# Mutational analysis of a minibinder against a rubrerythrin domain protein

The target is the rubrerythrin diiron-binding domain-containing protein of Ignisphaera aggregans.

Target sequence: MDPELLKKILKCSIELEKKVAMVYINLSKKVSDPAIKVLFEAIALESDKHAVILERIVELSNLMSQSVSCREFLGSLYIDLEQVEGYLNTKIQLDLEELRKLLESLVIVEGFVCEETYHKLLMPLIKDFVSEGNFVSMLIDKIILDEKFHEETVKSVLSFLQLRATKKS

Starting binder sequence: NSSEKKEKIEKTLEKILEKMEEIQEPISEIFKTMFKVLYNGDIDEEDIEELEKKKEEVKKEIKEIKKVFKKLVKIFNE

Folding the sequences together gives this model.
């Protein structure tokens, strides 16, 4: 039984979702295309939704972690997000190339959160530890589907931006 | 009555799952509108209004999810 690992993963997943939400809100403020702006705002809202769900799971299951450095626990994933945040803070507006580079990084982050954090780490521990695990597993499955959708959405935005750049030439 | 409490918890969890599913419709519509706008190279006032309407629907559904979770916490602590 490994309840301390589960506590750490839940805490750091909550913090990660909050950081992702902030990144997408900041990104939305620096793009001019109204459709892309609203899409980033929607992804941010869903990341906040995930944080709320996980916070309630922690509360209901009494799985609060005392202290953990999520920067240390998540490693390069957390550092990559900090770098994106720092870069966005230096910019008033993004040009197409800057936007494409940031979205390429965010596709990697979204895929990593989905596959490594939720699917490979969190889901197996939920099944082993939580007695109401069936419903909690279903909630986590919905979050995994959301993250796959976010990854595919950002990939689609990248493809459309590339197509529009080609048409202009 | 432990059985009754368990039934209330399960029903409330099912409602949360239902709300998470319902939010997918306005998100999908935002995506479809984004594709239309990017393909056409234009956005008109009707497209902007539709995007904002669906964004507000997403916000409302998240508030509903929060309310149902508050109910769940209350039931669990009874």

All structures and binding outcomes described here come from computation rather than experiment.

(1) Following Leu17→Phe and Ile62→Leu in the binder, predicted binding is essentially unaltered. In helix 1, Phe17 keeps the leucine's contacts with target Phe135 and Met138 and adds Leu139 and Lys142. In helix 2, Leu62 stays against target Lys49 but trades Leu45 for Asp48. The rearranged packing brings no net benefit, and the starting design remains the template.

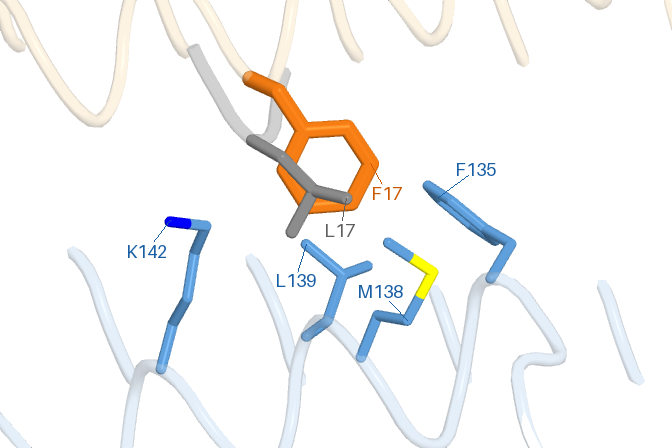
Leu17→Phe, with the old side chain in gray, the new one in orange, and target Phe135, Met138, Leu139 and Lys142 in blue. In every panel, a dashed line is a polar contact in that particular model; the discussion ignores those that don't recur across predictions.

(2) Together, Lys55→Leu and Lys66→Ala in helix 2 push predicted binding sharply upward. Binder position 55 gives up its salt bridge to target Glu41, still lies against that residue, and now also meets Val38 and Ala42. Lys66 rests on target Val52, whereas the alanine only grazes Val52 and Arg56. Added nonpolar packing may explain the gain, although neither mutation is isolated. Both enter the template.

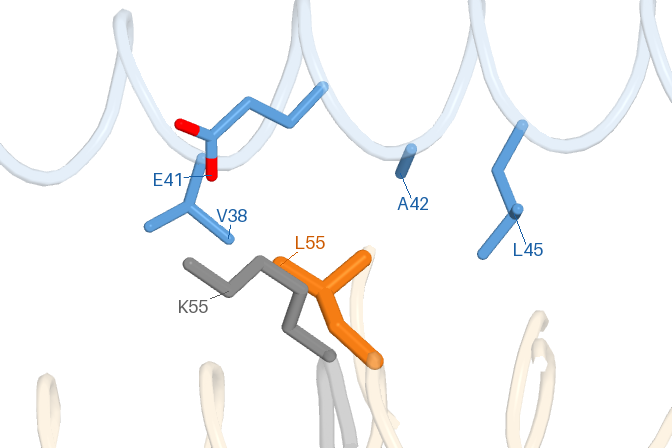
Lys55→Leu beside target Val38, Glu41, Ala42 and Leu45.

(3) When Phe35→Lys is put into the binder, predicted affinity falls steeply. In the template, this helix 1 ring lies against target Thr153 and Ser156. The mutant cannot be placed reliably on the target, so there are no new contacts to explain the loss. The mutation is discarded.

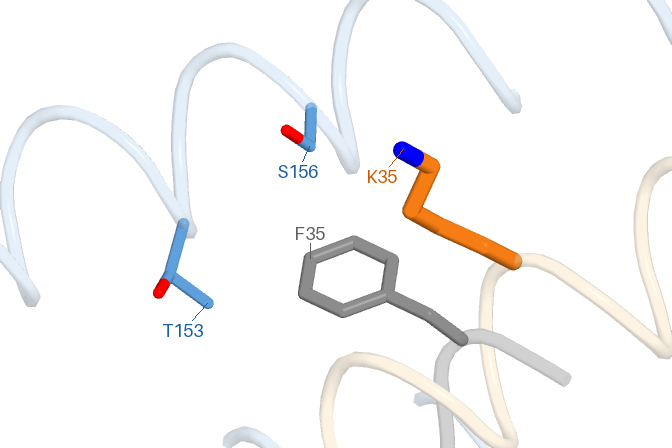
Phe35→Lys with target Thr153 and Ser156.

(4) The helix 1 pair Met20→Gln and Phe31→Gln is a predicted regression from the template. Gln20 retains target Ile53 and Lys142 but loses Leu139. Gln31 keeps target Phe149 and hydrogen-bonds to Thr153, while giving up the ring's contacts with Leu39, Ala42 and Ile43. Reduced hydrophobic packing at either position could be responsible, and neither mutation is kept.

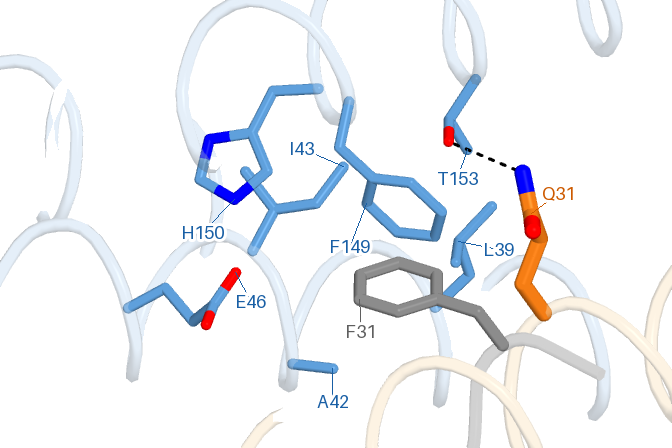
Phe31→Gln among target residues including Leu39, Ala42, Ile43, Phe149 and Thr153.

(5) Following Gln24→Tyr and Leu38→Phe in helix 1, computed binding is greatly reduced. Gln24 only skims the target, whereas Tyr24 hydrogen-bonds to target Asp146 and lies against Phe149. Phe38 keeps target Phe160 but leaves Ile36 for Leu163, Arg164 and Lys167. The binder shifts, and its Phe31 loses target Ala42 and Ile43, suggesting that the new contacts come at the expense of the original fit. The template is unchanged.

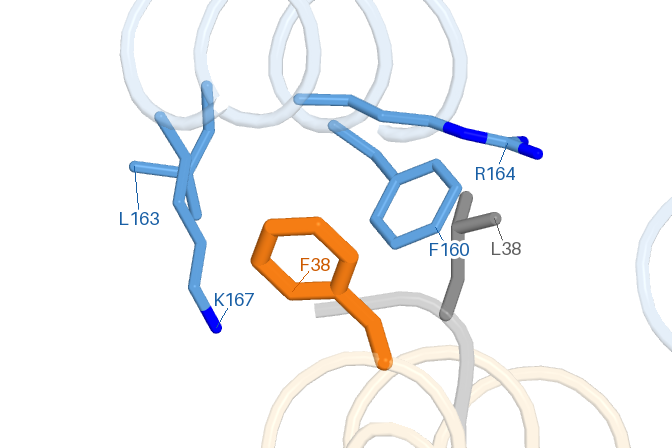
Leu38→Phe near target Phe160, Leu163, Arg164 and Lys167, with the old binder superimposed on the new pose.

(6) On its own, Gln24→Tyr drives predicted binding far downward. The glutamine sits at the edge of contact with target Glu46, Lys49 and Asp146, and here the tyrosine finds no stable partner. A bulky ring may suit this charged patch poorly. This mutation could account for the loss in step 5, leaving the effect of Leu38→Phe unknown. The template retains Gln24.

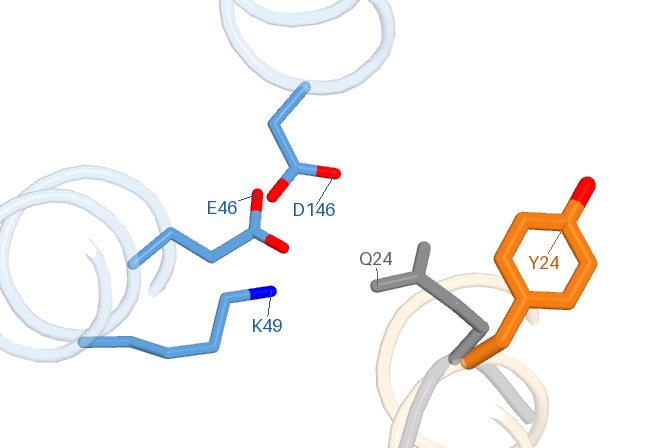
Gln24→Tyr with target Glu46, Lys49 and Asp146.

(7) When Val73→Ile is introduced near the end of helix 2, modelled affinity rises. Isoleucine preserves the valine's contacts with target Glu59 and Leu60 and also reaches Arg56. Its extra carbon probably fills the space better while keeping the same branching near the backbone. Ile73 is carried forward.

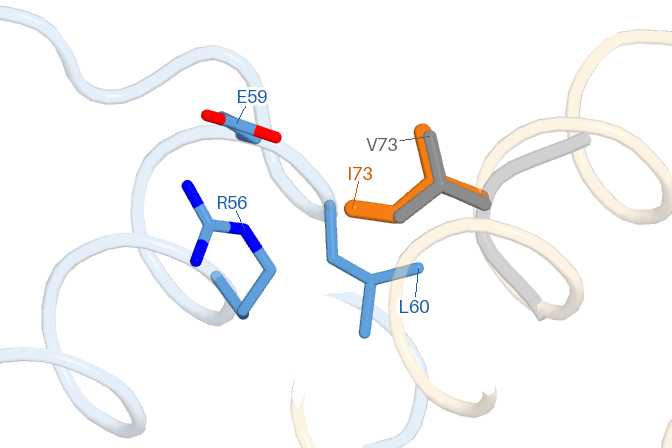
Val73→Ile beside target Arg56, Glu59 and Leu60.

(8) Phe31→Arg registers as a large predicted regression from the template. The arginine stays against target Phe149 and Thr153, hydrogen-bonding to the latter, but lacks the ring's contacts with Leu39, Ala42 and Ile43. Lost nonpolar packing may contribute in this template, though the contacts alone do not establish why the penalty is so large. The binder keeps Phe31.

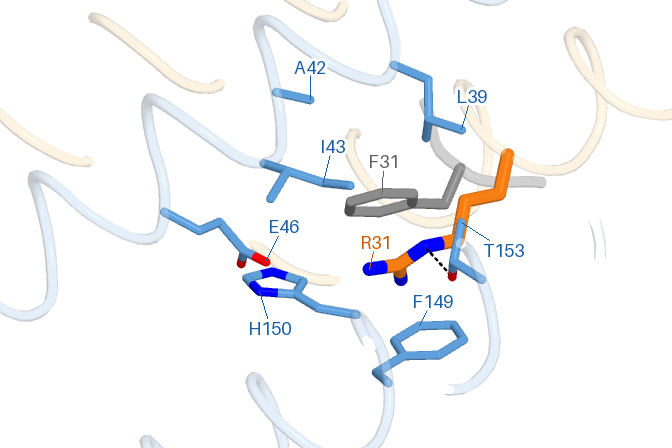
Phe31→Arg among target residues including Leu39, Ala42, Ile43, Phe149 and Thr153.

(9) Following Lys70→Asp in helix 2, predicted binding is enhanced. The lysine holds a positive charge close to target Arg56, whereas the aspartate forms a salt bridge with it. Replacing repulsion with attraction appears to outweigh the new proximity of like charges with target Glu59. Asp70 joins the template.

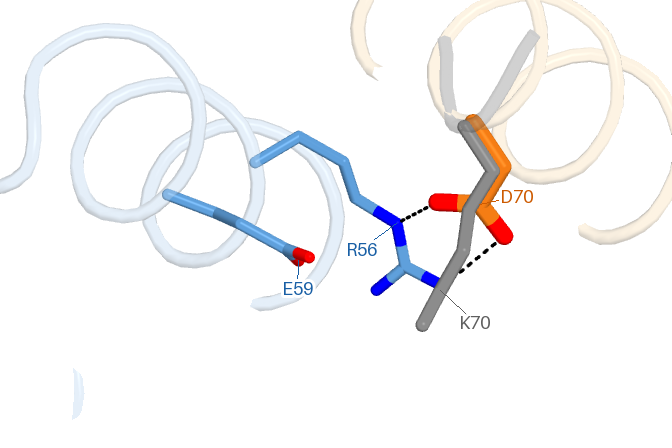
Lys70→Asp with target Arg56 and Glu59.

(10) In combination, Leu13→Gln and Phe35→Lys move predicted binding in neither direction. In helix 1, Gln13 stays against target Phe135 and replaces packing on Glu132 with a hydrogen bond. Lys35 loses target Thr153 and only brushes Ser156. The contrast with step 3 could reflect Gln13 or the updated template, and the contacts do not settle which. Neither mutation is adopted.

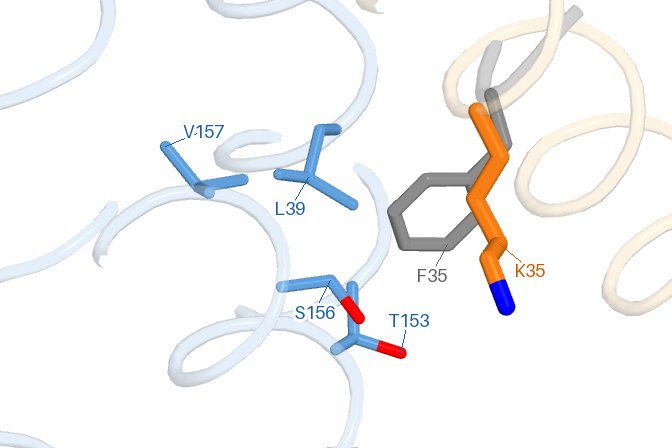
Phe35→Lys near target Leu39, Thr153, Ser156 and Val157.

(11) When Ile30→Leu is placed in helix 1, predicted affinity holds. Both isomers make only glancing contact with target Val38 and Ala42, so moving the side-chain branch presumably changes little at the interface. The template keeps Ile30.

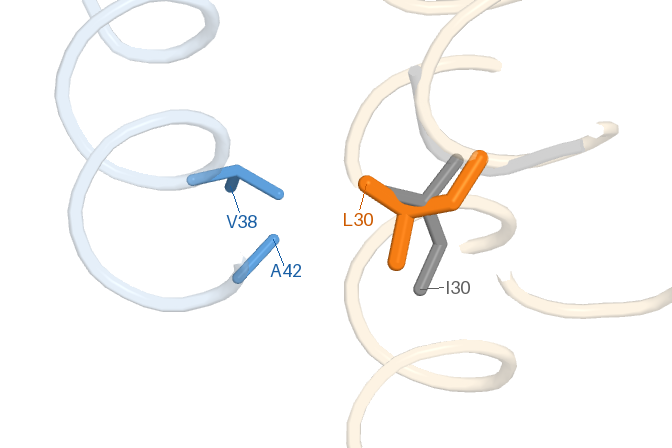
Ile30→Leu beside target Val38 and Ala42.

(12) Phe76→His, near the binder's C-terminus, gives no appreciable predicted change from the template. Histidine retains target Leu60 but loses Ser131 and Glu132, while binder Gln24 gains a hydrogen bond to target Lys49. The lost loop contacts seem either minor or compensated. Phe76 stays in the template.

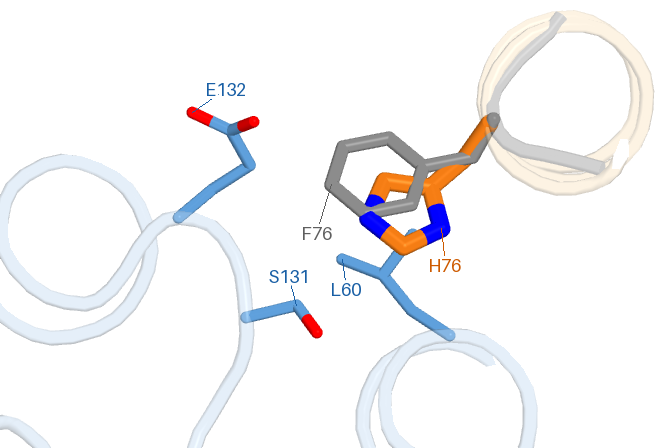
Phe76→His with target Leu60, Ser131 and Glu132.

(13) Following Leu13→Glu and Leu51→Ala, computed binding is enhanced. Like the leucine, Glu13 lies against target Glu132 and Phe135, though it now brings like charges together. In helix 2, Ala51 largely withdraws from target Val38. Elsewhere, binder Leu17, Phe35 and Ile43 gain target Leu139, Val157 and Pro34, respectively. The local changes do not explain the improvement, which may reflect a subtle resettling of the interface. Both mutations are carried forward.

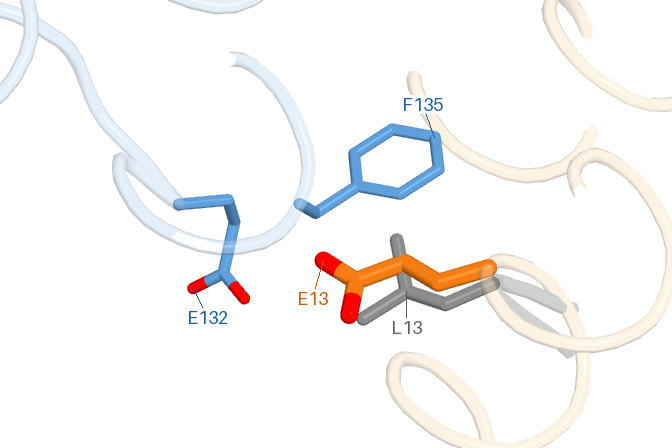
Leu13→Glu beside target Glu132 and Phe135.

(14) Overall, Glu13→Lys with Leu55→Val leaves predicted binding where it is. Lys13 turns the like-charge pairing with target Glu132 into a salt bridge and keeps Phe135. The shorter Val55 loses target Glu41 and Ala42 and only grazes Val38 and Leu45. Better charge pairing and poorer packing may cancel, or both may matter little. The template is unchanged.

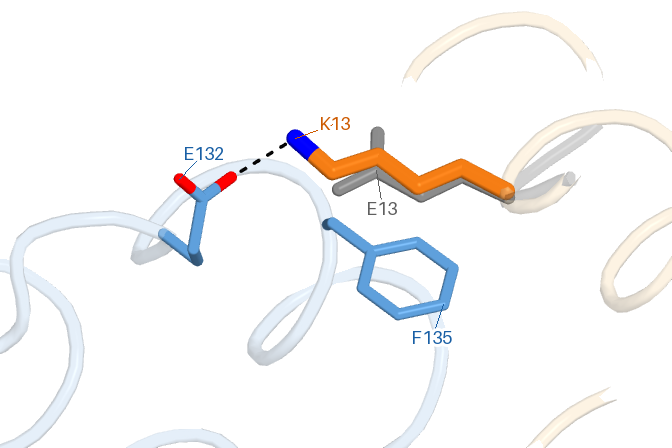
Glu13→Lys beside target Glu132 and Phe135.

(15) When Phe31→Arg is put into the current template, predicted affinity holds. Arginine keeps target Leu39 and Phe149 while losing Ala42, Ile43 and Thr153. Since step 8 the template has acquired Asp70, Glu13 and Ala51, so the cost of this mutation appears to depend on context. Retaining target Leu39 may help, but does not clearly account for the difference. The mutation is not adopted.

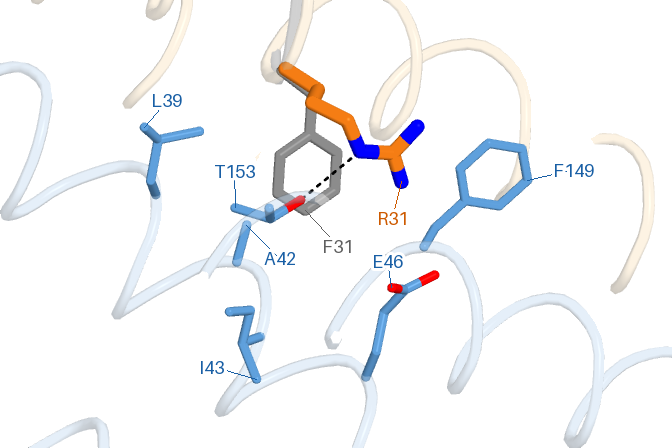
Phe31→Arg with target Leu39, Ala42, Ile43, Glu46, Phe149 and Thr153.

(16) The pair Met20→Lys and Ile73→Leu marks a predicted decline from the template. Lys20 keeps target Ile53 and Lys142, loses Leu139, and places a positive charge near Lys49. Leu73 retains target Glu59 but loses Arg56 and Leu60. Charge repulsion and reduced packing are both plausible causes, and the mutations are discarded together.

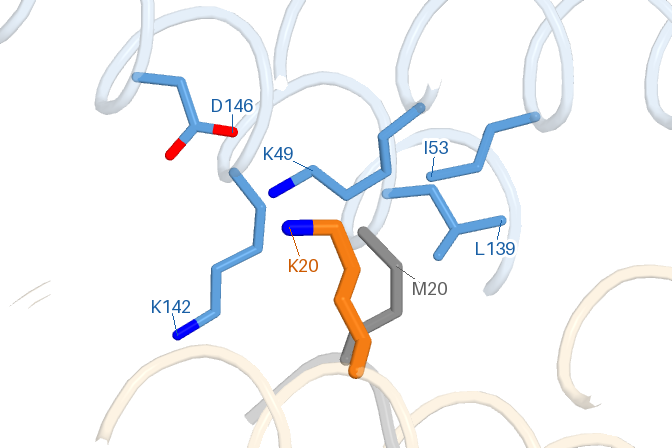
Met20→Lys among target Lys49, Ile53, Leu139, Lys142 and Asp146.

(17) Following Phe35→Thr and Leu72→Asn, modelled binding is about the same. Phe35 covers target Leu39, Thr153, Ser156 and Val157, whereas threonine only skims Leu39 and Ser156. In helix 2, Asn72 loses target Phe135 and scarcely reaches Leu60. Binder Phe31 and Leu38 gain target His150 and Val157, respectively, which may offset these losses. The template stands.

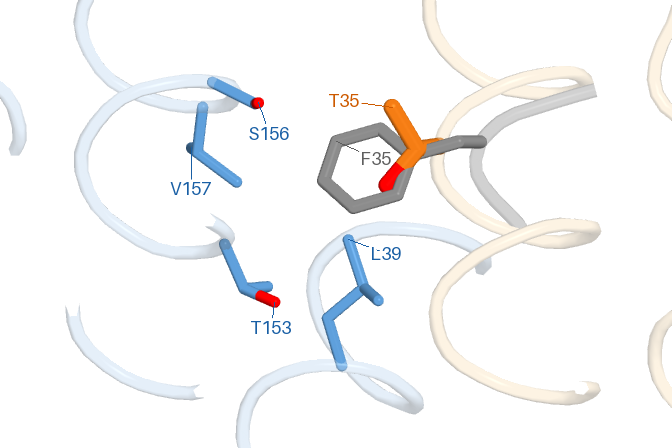
Phe35→Thr near target Leu39, Thr153, Ser156 and Val157.

(18) Taken together, Gln24→Glu and Phe35→Leu push predicted binding neither up nor down. Glu24 converts a marginal contact with target Lys142 into a salt bridge, while Leu35 keeps only target Leu39 from the ring's partners. Binder Tyr39 also gains contact with target Ser156 and a hydrogen bond to the Phe160 backbone. Gains and losses may balance, and neither mutation is kept.

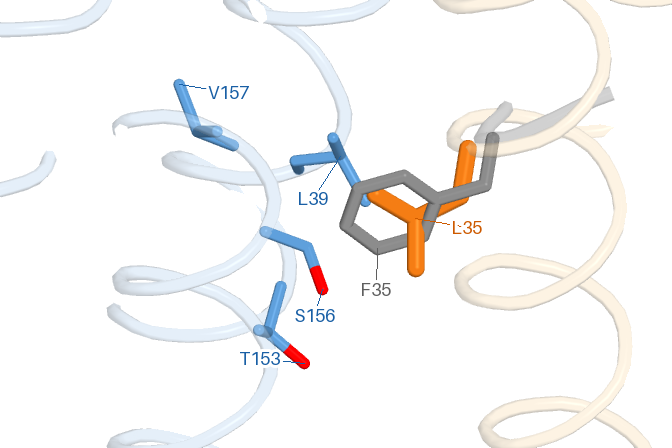
Phe35→Leu near target Leu39, Thr153, Ser156 and Val157.

The best design is the template from step 13, which carries Leu13→Glu, Leu51→Ala, Lys55→Leu, Lys66→Ala, Lys70→Asp and Val73→Ile. Its interface is modelled with confidence, and its predicted binding is far better than that of the starting design.

Final binder sequence: NSSEKKEKIEKTEEKILEKMEEIQEPISEIFKTMFKVLYNGDIDEEDIEEAEKKLEEVKKEIKEIAKVFDKLIKIFNE

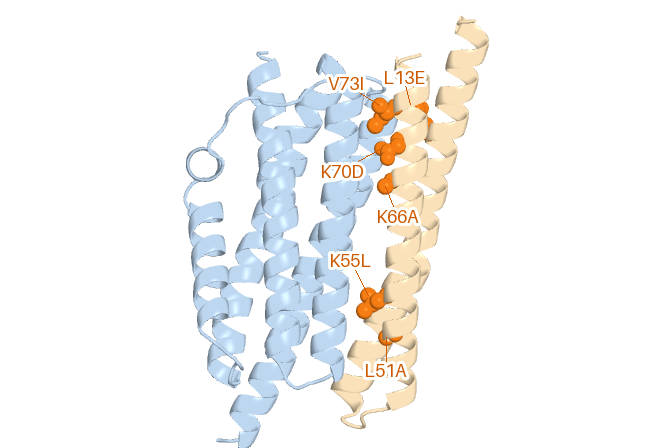
The final complex, with the target in pale blue, the binder in pale orange, and side chains that differ from the start as orange spheres.

The predictions favor a binder whose two helices present a largely nonpolar face. On helix 1, Leu17 covers target Phe135, Met138 and Leu139, Met20 reaches target Ile53 and Leu139, and Phe31 spans target Leu39, Ala42, Ile43, Phe149 and Thr153. On helix 2, isoleucine is favored over valine at position 73, against target Arg56, Glu59 and Leu60. The largest predicted gain comes from jointly replacing binder Lys55 and Lys66 with leucine and alanine.

The clearest charge preference is for aspartate at binder position 70, opposite target Arg56. Salt bridges are not sufficient in themselves, since those added at binder positions 13 and 24, each alongside another mutation, bring no net predicted gain. Binder positions 30, 72 and 76 tolerate the substitutions tried.

The predictions disfavor tyrosine at binder position 24. Polar or charged replacements for binder Met20 also accompany losses, although they are tested only in pairs. Arginine at binder position 31 and lysine at 35 are very costly in one background and tolerated in another, so phenylalanine is the safer predicted choice at both.